Researcher: The target is ribosomal protein L29 from Bacillaceae: MNKSLILLDIQTLNNELSNNRKRSIKIIKRLQQEPTNLMLKRRLKKIKLDNENISKKQHELWKLYKEK

The starting antibody Fv, with its heavy chain (HC) and light chain (LC) each numbered sequentially, is: VH: EVQLVESGAEVKKPGASVKVSCKASGYTFTSYLIHWVRQAPGQRLEWMGWIVAGDGVTKYSQKFQDRVTITRDTSASTAYMELSSLRSEDTAIYYCARQPLPQPDEPSPNPGFVLDYWGQGTLVTVSS VL: QSALTQPASVSGSPGQSITISCTGTSSDTRLISFVSWFQQHPGKAPKLMLYDVDDRASGVSSRFSGSKSGNTASLTISGLQAEDEADYYCSSFGSNHEYVFGGGTKLTVL

Modelled complex:
């Protein structure tokens, strides 16, 4: 795997994290208006899990980058 | 203060090569990528490639990959762009610009295409 | 032809708001997800204004804001001032691993 492509994938995952942060902020603002909305709570929980998976992928990609 | 200072204007003949330098100061050079972007008179900005200042990893635009070489000298905090087989349509201002490198184990706030500081530009004129 | 399309020019009066569009191709929806905006005054290097669609660069006035809808990213300048007169470029990073700039928009302040 080419190191430049690994770095580009890492950058893409950073952008996904930024996008998820923006989505989370919007959901949190709506939960202030609708504090018992279970669908919004589920969506926020899915974003948190997605962020954990993205962070794992970034860790693996950084290991590959350093090995090459 | 962050600065990228480029080398002076150049006049070249068709078929020659040019090497433009970009000296960085005011920050940790090896923690950034350096991009090269050119702009022909009256035209849009055109991306040429980048280098990771710390380890020398490069990516070139497909348009330029046969003619461009990007290098750096970490002891001089300087990046270089060399363009060979020059033609009149290569007449342009050539810019360097920095982008943060994502860091392992450190939250990076700079996702994506973030060219936050630019050199002043180097005019390269190609004429016979 | 750029994969990012901008209008050639826009104009507005001091104090008003204007919007500059940046439209990607339908074949690469990633282009609009990573849009940055640059301001360029004559004879000067570009200056980063916004990145990642709507995040402001350090020191950039809150008069500059970004958004996206569908396949179009937008730069909005409120409270238009004379010094805002410049060329504006959108840029992005596509799925082909290439960085691309839009054709540029000349903003005139009347």
């Amino acid at each position: 795997m080419n190191k430049s492509l690994i770095l580009l994938d890492i950058q893409t995952l950073n952008n996904e994290l930024s996008n998820n942060r923006k989505r989370s902020i919007k959901i949190i603002k709506r939960l202030q208006q609708e504090p018992t909305n279970l669908m919004l709570k589920r969506r926020l929980k899915k974003i948190k899990l997605d962020n954990e998976n993205i962070s794992k992928k970034q860790h693996e990609l950084w290991k590959l980058y350093k090995e090459k | 203060e962050v600065q990228l200072v480029e080398s002076g204007a150049e006049v070249k003949k068709p078929g020659a090569s040019v090497k433009v330098s970009c000296k960085a100061s005011g920050y940790t050079f090896t923690s950034y990528l350096i991009h090269w972007v050119r702009q022909a008179p009256g035209q849009r900005l055109e991306w040429m490639g980048w280098i990771v200042a710390g380890d020398g990893v490069t990516k070139y635009s497909q348009k330029f990959q046969d003619r461009v070489t990007i290098t750096r000298d970490t002891s001089a905090s300087t990046a270089y762009m060399e363009l060979s087989s020059l033609r009149s349509e290569d007449t342009a201002i050539y810019y360097c610009a920095r982008q943060p490198l994502p860091q392992p184990d450190e939250p990076s706030p700079n996702p994506g295409f973030v060219l936050d500081y630019w050199g002043q530009g180097t005019l390269v004129t190609v004429s016979s | 032809q750029s994969a990012l399309t901008q209008p050639a020019s826009v104009s507005g009066s001091p104090g008003q708001s204007i919007t500059i569009s940046c439209t990607g191709t339908s074949s690469d929806t990633r282009l609009i997800s990573f849009v940055s905006w640059f301001q360029q005054h004559p004879g000067k290097a570009p200056k980063l204004m916004l990145y990642d669609v709507d995040d402001r660069a350090s020191g950039v006035s809150s008069r500059f804001s970004g958004s996206k809808s569908g396949n179009t990213a937008s730069l909005t300048i409120s409270g238009l001032q004379a010094e805002d007169e410049a060329d504006y470029y959108c840029s992005s990073f596509g799925s082909n691993h290439e960085y691309v700039f839009g054709g540029g928009t000349k903003l005139t302040v009347l």

Modeller: Every structure and outcome here is a computed prediction about the interface, not a measurement.

Researcher: Does HC L101K/P104A/G112H tend to improve or spoil binding? In CDR-H3, Leu101 packs against target Leu7, Pro104 meets target Trp62, and Gly112 grazes target Gln11 and Asn15.

Modeller: It is predicted to spoil it badly. The pose shifts, HC Lys101 finds no steady partner, Ala104 lies against target Leu7 and Tyr65, and His112 only brushes target Asn15. A charge may be a poor replacement for leucine beside a hydrophobic patch, though the swaps can't be separated.

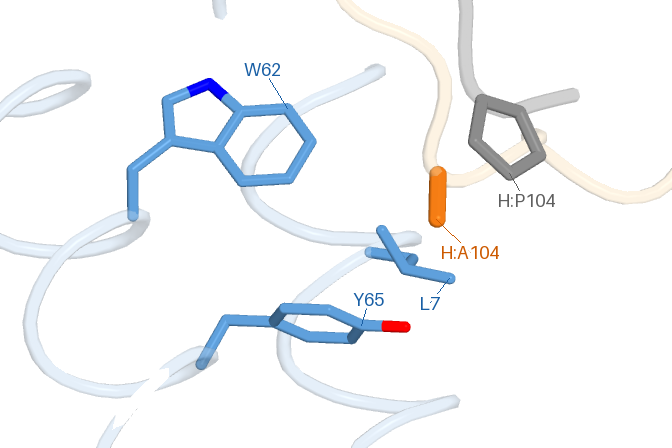
Close-up of HC P104A near target Leu7, Trp62 and Tyr65, with the old binder laid onto the new pose, the old side chain gray, the new one orange and target residues blue. Dashes in these pictures mark polar contacts in a single prediction; some don't hold up in repeat predictions, and the text doesn't count them.

Researcher: True or false: HC W50V/D55I favors binding relative to the starting template. In CDR-H2, Trp50 covers target Ser4, Leu7 and Leu8, and Asp55 hydrogen-bonds to target Tyr65.

Modeller: False; it is predicted to disfavor binding strongly, and no reliable pose emerges. Valine probably can't cover what the broad indole ring does, and an isoleucine side chain can't hydrogen-bond.

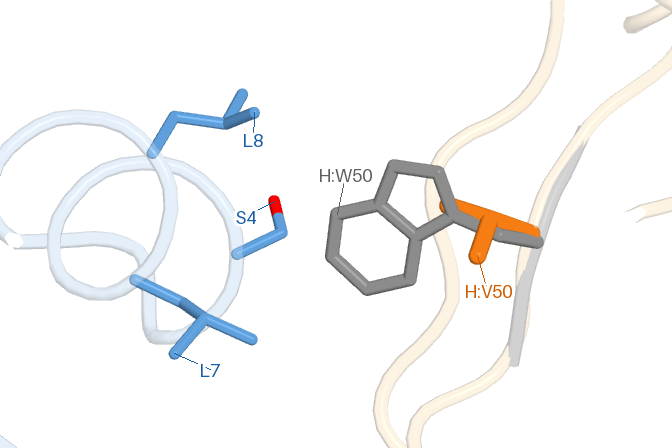
Close-up of HC W50V, laid onto the earlier pose, with target Ser4, Leu7 and Leu8.

Researcher: Is HC F113N with LC Y99W expected to enhance or reduce affinity? HC Phe113 in CDR-H3 has no steady contact, and LC Tyr99 in CDR-L3 hydrogen-bonds to target Gln11.

Modeller: It is expected to enhance it, so this mutant becomes the template. HC Asn113 skims target Gln11 and Asn15, and LC Trp99 only grazes Gln11. Elsewhere, HC Asp105 gains hydrogen bonds to target Ser55 and His59, and HC Glu106 a backbone bond to target Asn14. The benefit may be indirect, through a resettled CDR-H3.

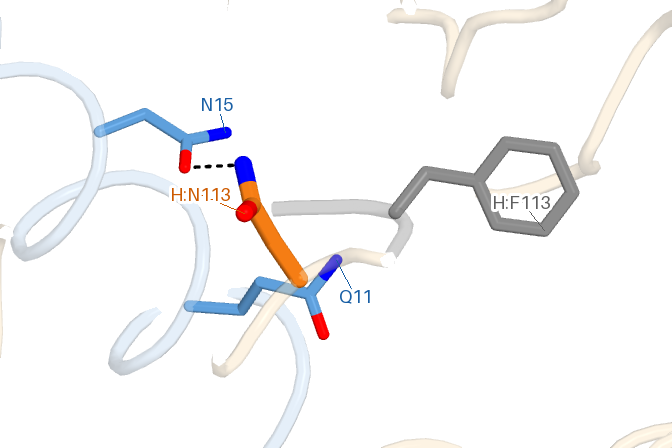
Close-up of HC F113N with target Gln11 and Asn15.

Researcher: Does HC P102L/P104E bind more tightly or more loosely than that template? In CDR-H3, Pro102 rests on target Gln11, and Pro104 on target Gln58, His59 and Trp62.

Modeller: More tightly, by prediction, and both swaps carry forward. HC Leu102 nestles against target Leu7, Ile10, Gln11 and Trp62, with a backbone hydrogen bond to Gln11, while HC Glu104 lies against target Trp62 and Tyr65. The pose shifts, and HC Asp55 trades target Tyr65 for Ser4. Leucine plausibly fills this hydrophobic patch better, and losing the prolines may free the loop to fit.

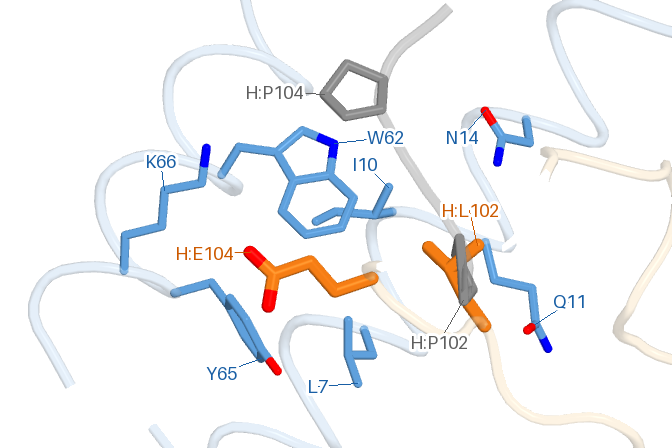
Close-up of HC P102L/P104E with target Leu7, Ile10, Gln11, Trp62 and Tyr65 among the residues drawn.

Researcher: Does LC R30Y/D55W hurt binding? Arg30 in CDR-L1 forms a salt bridge with target Glu16, and Asp55 in CDR-L2 with target Lys22.

Modeller: No, predicted binding is essentially unchanged, and the template stays. LC Tyr30 leans on target Thr12, while LC Trp55 hydrogen-bonds to target Asn19 and lies along Lys22. The new contacts may offset the lost salt bridges.

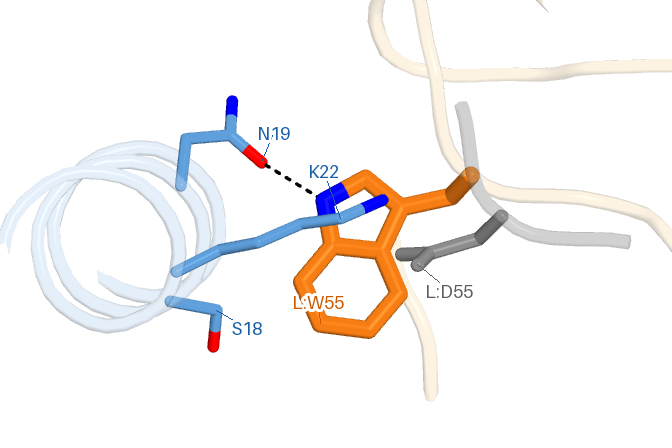
Close-up of LC D55W with target Ser18, Asn19 and Lys22.

Researcher: Would HC E104F with LC F93L bind weaker or stronger? HC Glu104 sits against target Trp62 and Tyr65, and LC Phe93 in CDR-L3 just reaches target Thr12.

Modeller: Much weaker, the prediction says. HC Phe104 meets target His59, Trp62 and Lys66, and LC Leu93 meets target Leu8. But the pose shifts, returning HC Trp50 to target Ser4 and Leu7, and HC Asp55 to target Tyr65, as in the starting design. The added hydrophobic contact may come at the expense of a better overall fit.

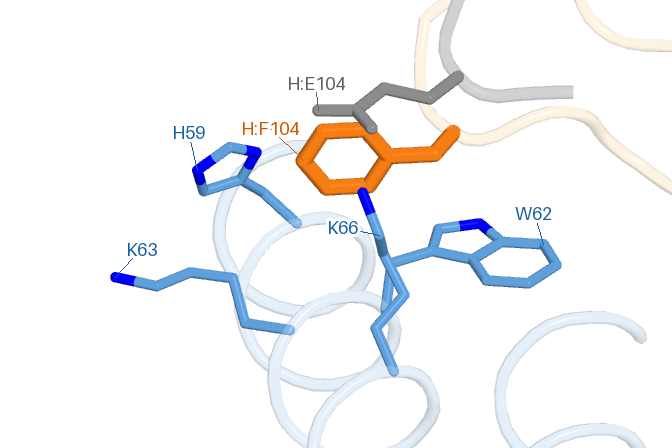
Close-up of HC E104F, with the old binder laid onto the new pose, beside target His59, Trp62, Lys63 and Lys66.

Researcher: Does HC L33R/N110V tend to improve or spoil binding? Leu33 in CDR-H1 touches target Leu8, and Asn110 in CDR-H3 brushes target Asn14 and Ser18.

Modeller: It is predicted to spoil it severely, leaving no trustworthy pose. A long, charged arginine may fit poorly beside target Leu8, and valine gives up a polar group near polar neighbors. Either could be responsible.

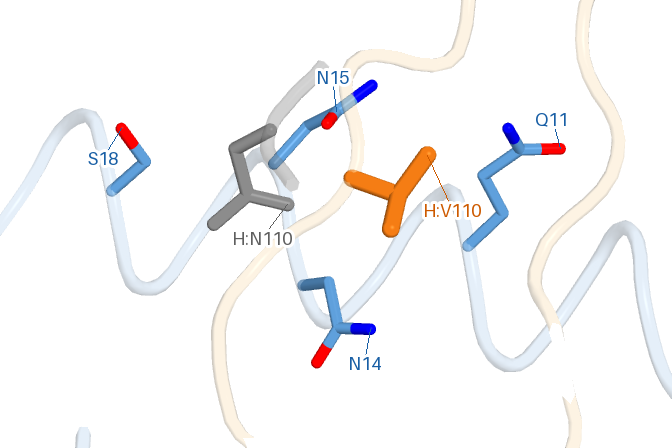
Close-up of HC N110V with target Gln11, Asn14, Asn15 and Ser18.

Researcher: True or false: HC G112K with LC D52T/H97R favors binding. HC Gly112 makes a backbone hydrogen bond to target Gln11, and LC Asp52 in CDR-L2 bonds to target Asn15. LC His97 in CDR-L3 touches target Leu8 and hydrogen-bonds to Asp9.

Modeller: True, as modelled, and all these swaps enter the template. HC Lys112 hydrogen-bonds to target Ser18, and LC Thr52 rests on target Asn19. LC Arg97 lies along target Leu5 and Leu8 and forms a salt bridge with Asp9. Arginine seems well matched there, with a stem for the leucines and a charged tip for the acid, but the credit belongs to the set.

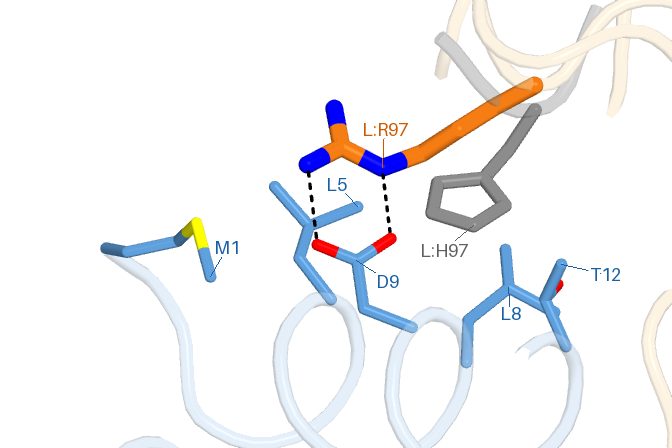
Close-up of LC H97R with target Met1, Leu5, Leu8, Asp9 and Thr12.

Researcher: Is HC L33F with LC R30Y/R97D expected to enhance or reduce affinity? HC Leu33 now only grazes target Leu8. LC Arg30 pairs with target Glu16, and LC Arg97 with target Asp9 beside Leu5 and Leu8.

Modeller: It is expected to reduce it sharply, and the mutant finds no dependable pose. LC Asp97 would put like charges together at target Asp9, and HC Phe33 may crowd the interface. LC R30Y is a less likely culprit, since an earlier mutant tolerates it.

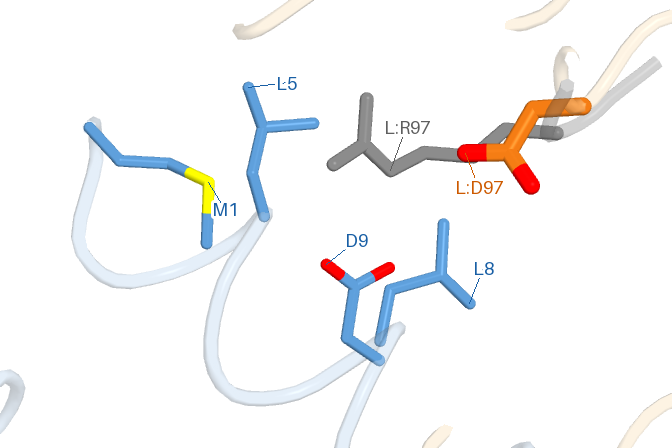
Close-up of LC R97D, laid onto the earlier pose, with target Met1, Leu5, Leu8 and Asp9.

Researcher: Does HC K112R/N113G bind more tightly or more loosely? Lys112 hydrogen-bonds to target Ser18. Asn113 by now bonds to target Gln11 and Thr12, with a backbone bond to Asn15.

Modeller: More loosely, by prediction. Neither new residue holds a steady contact, and neighboring HC Pro111 loses its hold on target Gln11 and Asn15. Glycine has no side chain to offer these polar partners, and keeping the positive charge at HC 112 seems insufficient to preserve the network.

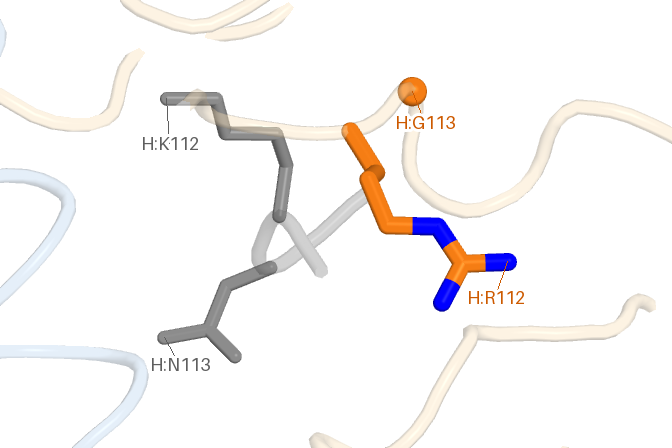
Close-up of HC K112R/N113G, with the old binder laid onto the new pose and no target residue near enough to draw.

Researcher: Does HC P111L with LC R30K hurt binding? HC Pro111 rests on target Gln11 and makes a backbone hydrogen bond to Asn15. LC Arg30 has its salt bridge with target Glu16.

Modeller: Yes, it hurts predicted binding greatly. HC Leu111 reaches target Leu7 and Gln11, with a backbone bond to Asn14 instead, and LC Lys30 hardly meets target Glu16. CDR-H2 slips back toward its starting contacts. Proline may be what holds this part of CDR-H3 in shape, though its effect isn't isolated.

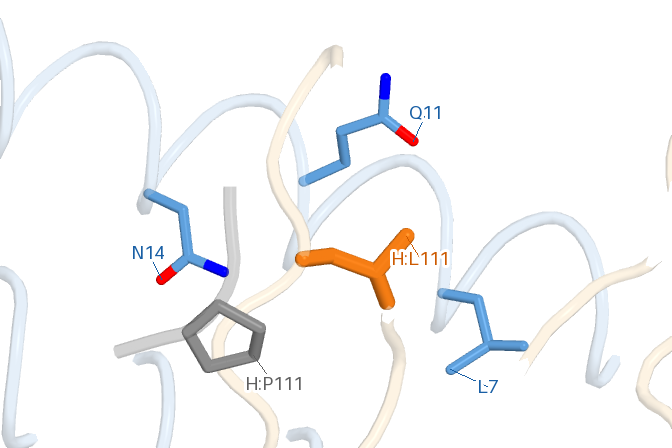
Close-up of HC P111L, with the old binder laid onto the new pose, beside target Leu7, Gln11 and Asn14.

Researcher: Would LC S33D/D54N bind weaker or stronger? Ser33 in CDR-L1 skims target Asn19, and Asp54 in CDR-L2 forms salt bridges with target Lys22 and Lys26.

Modeller: Probably neither; the prediction is roughly equal, so the template stays. LC Asp33 still skims target Asn19, and LC Asn54 only grazes target Lys26. The lost bridges may be worth little, as is common for charge pairs exposed to water.

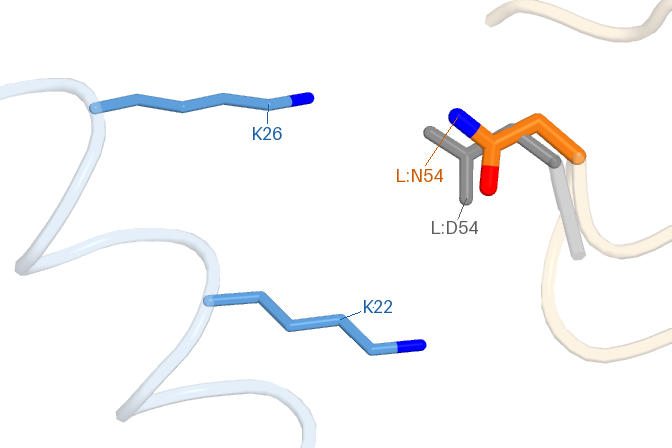
Close-up of LC D54N with target Lys22 and Lys26.

Researcher: Does HC P100D/L101A with LC F93A tend to improve or spoil binding? HC Pro100 in CDR-H3 makes a backbone hydrogen bond to target Gln11. HC Leu101 covers target Leu7 and Leu8, and LC Phe93 also touches Leu8.

Modeller: It is predicted to spoil it badly, with no convincing pose. The alanines probably leave the target's leucines uncovered, while aspartate adds a charge and removes proline's restraint on the loop.

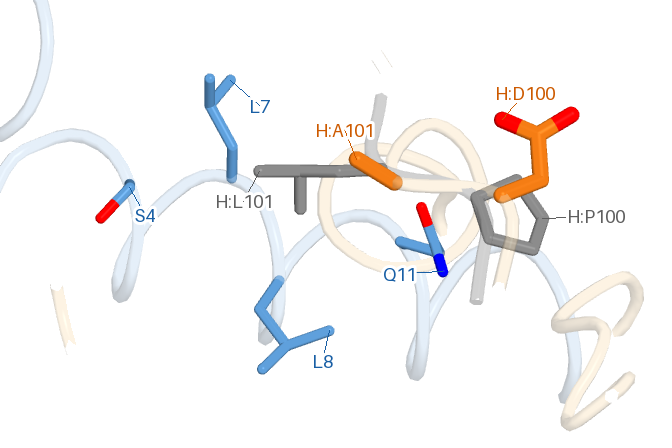
Close-up of HC P100D/L101A, laid onto the earlier pose, with target Ser4, Leu7, Leu8 and Gln11.

Researcher: True or false: HC P100N/K112G with LC T52D favors binding. HC Pro100 bonds to target Gln11, HC Lys112 to target Ser18, and LC Thr52 touches target Asn19.

Modeller: False; it is predicted to disfavor binding strongly. HC Asn100 and Gly112 have no steady contacts, and the pose shifts, although LC Asp52 hydrogen-bonds to target Ser18 and Lys22. Two swaps restore starting residues, so the loss may combine an undone gain with the missing proline.

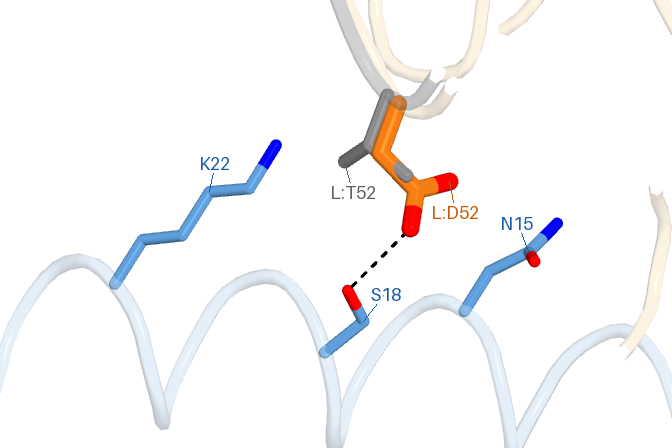
Close-up of LC T52D, with the old binder laid onto the new pose, beside target Asn15, Ser18 and Lys22.

Researcher: Is HC V57Y with LC D54E expected to enhance or reduce affinity? HC Val57 in CDR-H2 touches target Asn2 and Leu5, and LC Asp54 pairs with target Lys22 and Lys26.

Modeller: It is expected to do neither, and the template stays. Both new residues keep the same partners, and HC Asp55 adds a hydrogen bond to target Asn2. These positions seem to have room for larger side chains without rewarding them.

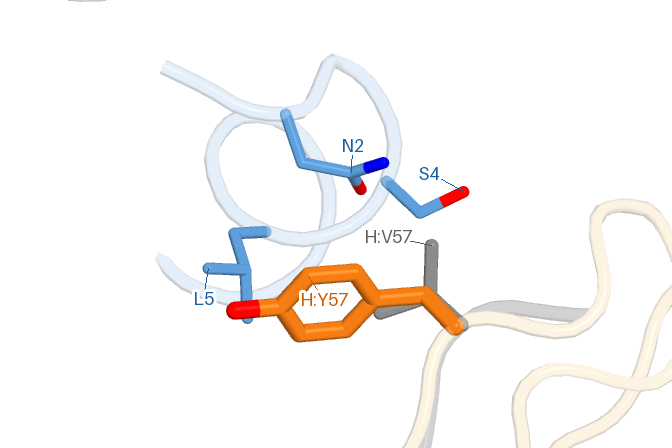
Close-up of HC V57Y with target Asn2, Ser4 and Leu5.

Researcher: Does HC N113D with LC S33Y/D54N bind more tightly or more loosely? HC Asn113 bonds to target Gln11, Thr12 and Asn15. LC Ser33 skims target Asn19, and LC Asp54 pairs with target Lys22 and Lys26.

Modeller: More loosely, as modelled. HC Asp113 keeps target Gln11 and Thr12, but both it and HC Pro111 lose their backbone bonds to target Asn15. LC Tyr33 still skims target Asn19, LC Asn54 has no steady partner, and LC Arg30 loses its salt bridge. Since LC D54N is tolerated in another mutant, the new charge at HC 113 or the bulk at LC 33 is the likelier cause.

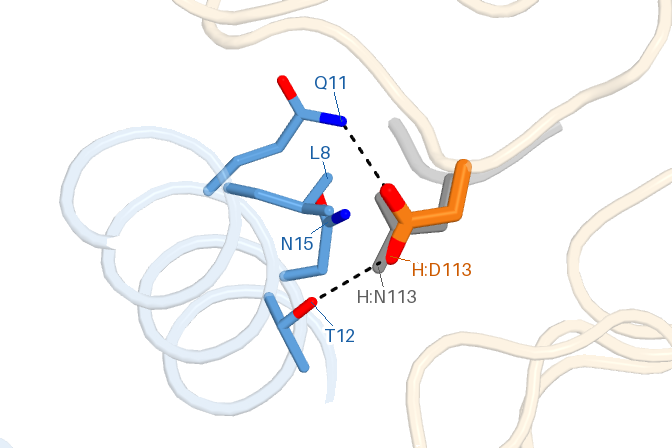
Close-up of HC N113D with target Leu8, Gln11, Thr12 and Asn15.

Researcher: Which design is best overall, and what does this target want?

Modeller: The best carries HC P102L/P104E/G112K/F113N and LC D52T/H97R/Y99W. It is predicted to bind far better than the start, with a confidently modelled interface: VH: EVQLVESGAEVKKPGASVKVSCKASGYTFTSYLIHWVRQAPGQRLEWMGWIVAGDGVTKYSQKFQDRVTITRDTSASTAYMELSSLRSEDTAIYYCARQPLLQEDEPSPNPKNVLDYWGQGTLVTVSS VL: QSALTQPASVSGSPGQSITISCTGTSSDTRLISFVSWFQQHPGKAPKLMLYTVDDRASGVSSRFSGSKSGNTASLTISGLQAEDEADYYCSSFGSNREWVFGGGTKLTVL

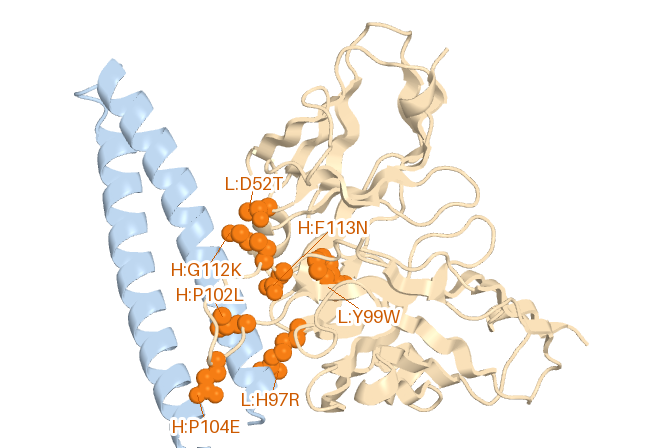
The whole final complex, with the target pale blue, the binder pale orange and the side chains that differ from the start as orange spheres.

Modeller: Most swaps come in groups, so single positions are inferences. The predictions favor hydrophobic cover for target Leu5, Leu7, Leu8, Ile10 and Trp62, from HC Trp50, Leu101 and Leu102 and LC Phe93. They favor hydrogen-bonding partners for target Gln11, Thr12, Asn15 and Ser18, from HC Lys112 and Asn113, with HC Pro100 and Pro111 kept. They also favor LC Arg97 facing target Asp9, HC Glu104 beside target Tyr65, and LC Thr52 against target Asn19.

HC 57 and the LC salt bridges to target Lys22 and Lys26 look more forgiving. The predictions argue against shrinking the hydrophobic side chains, putting a charge at HC 101, placing bulky residues at HC 33, or facing target Asp9 with another acid.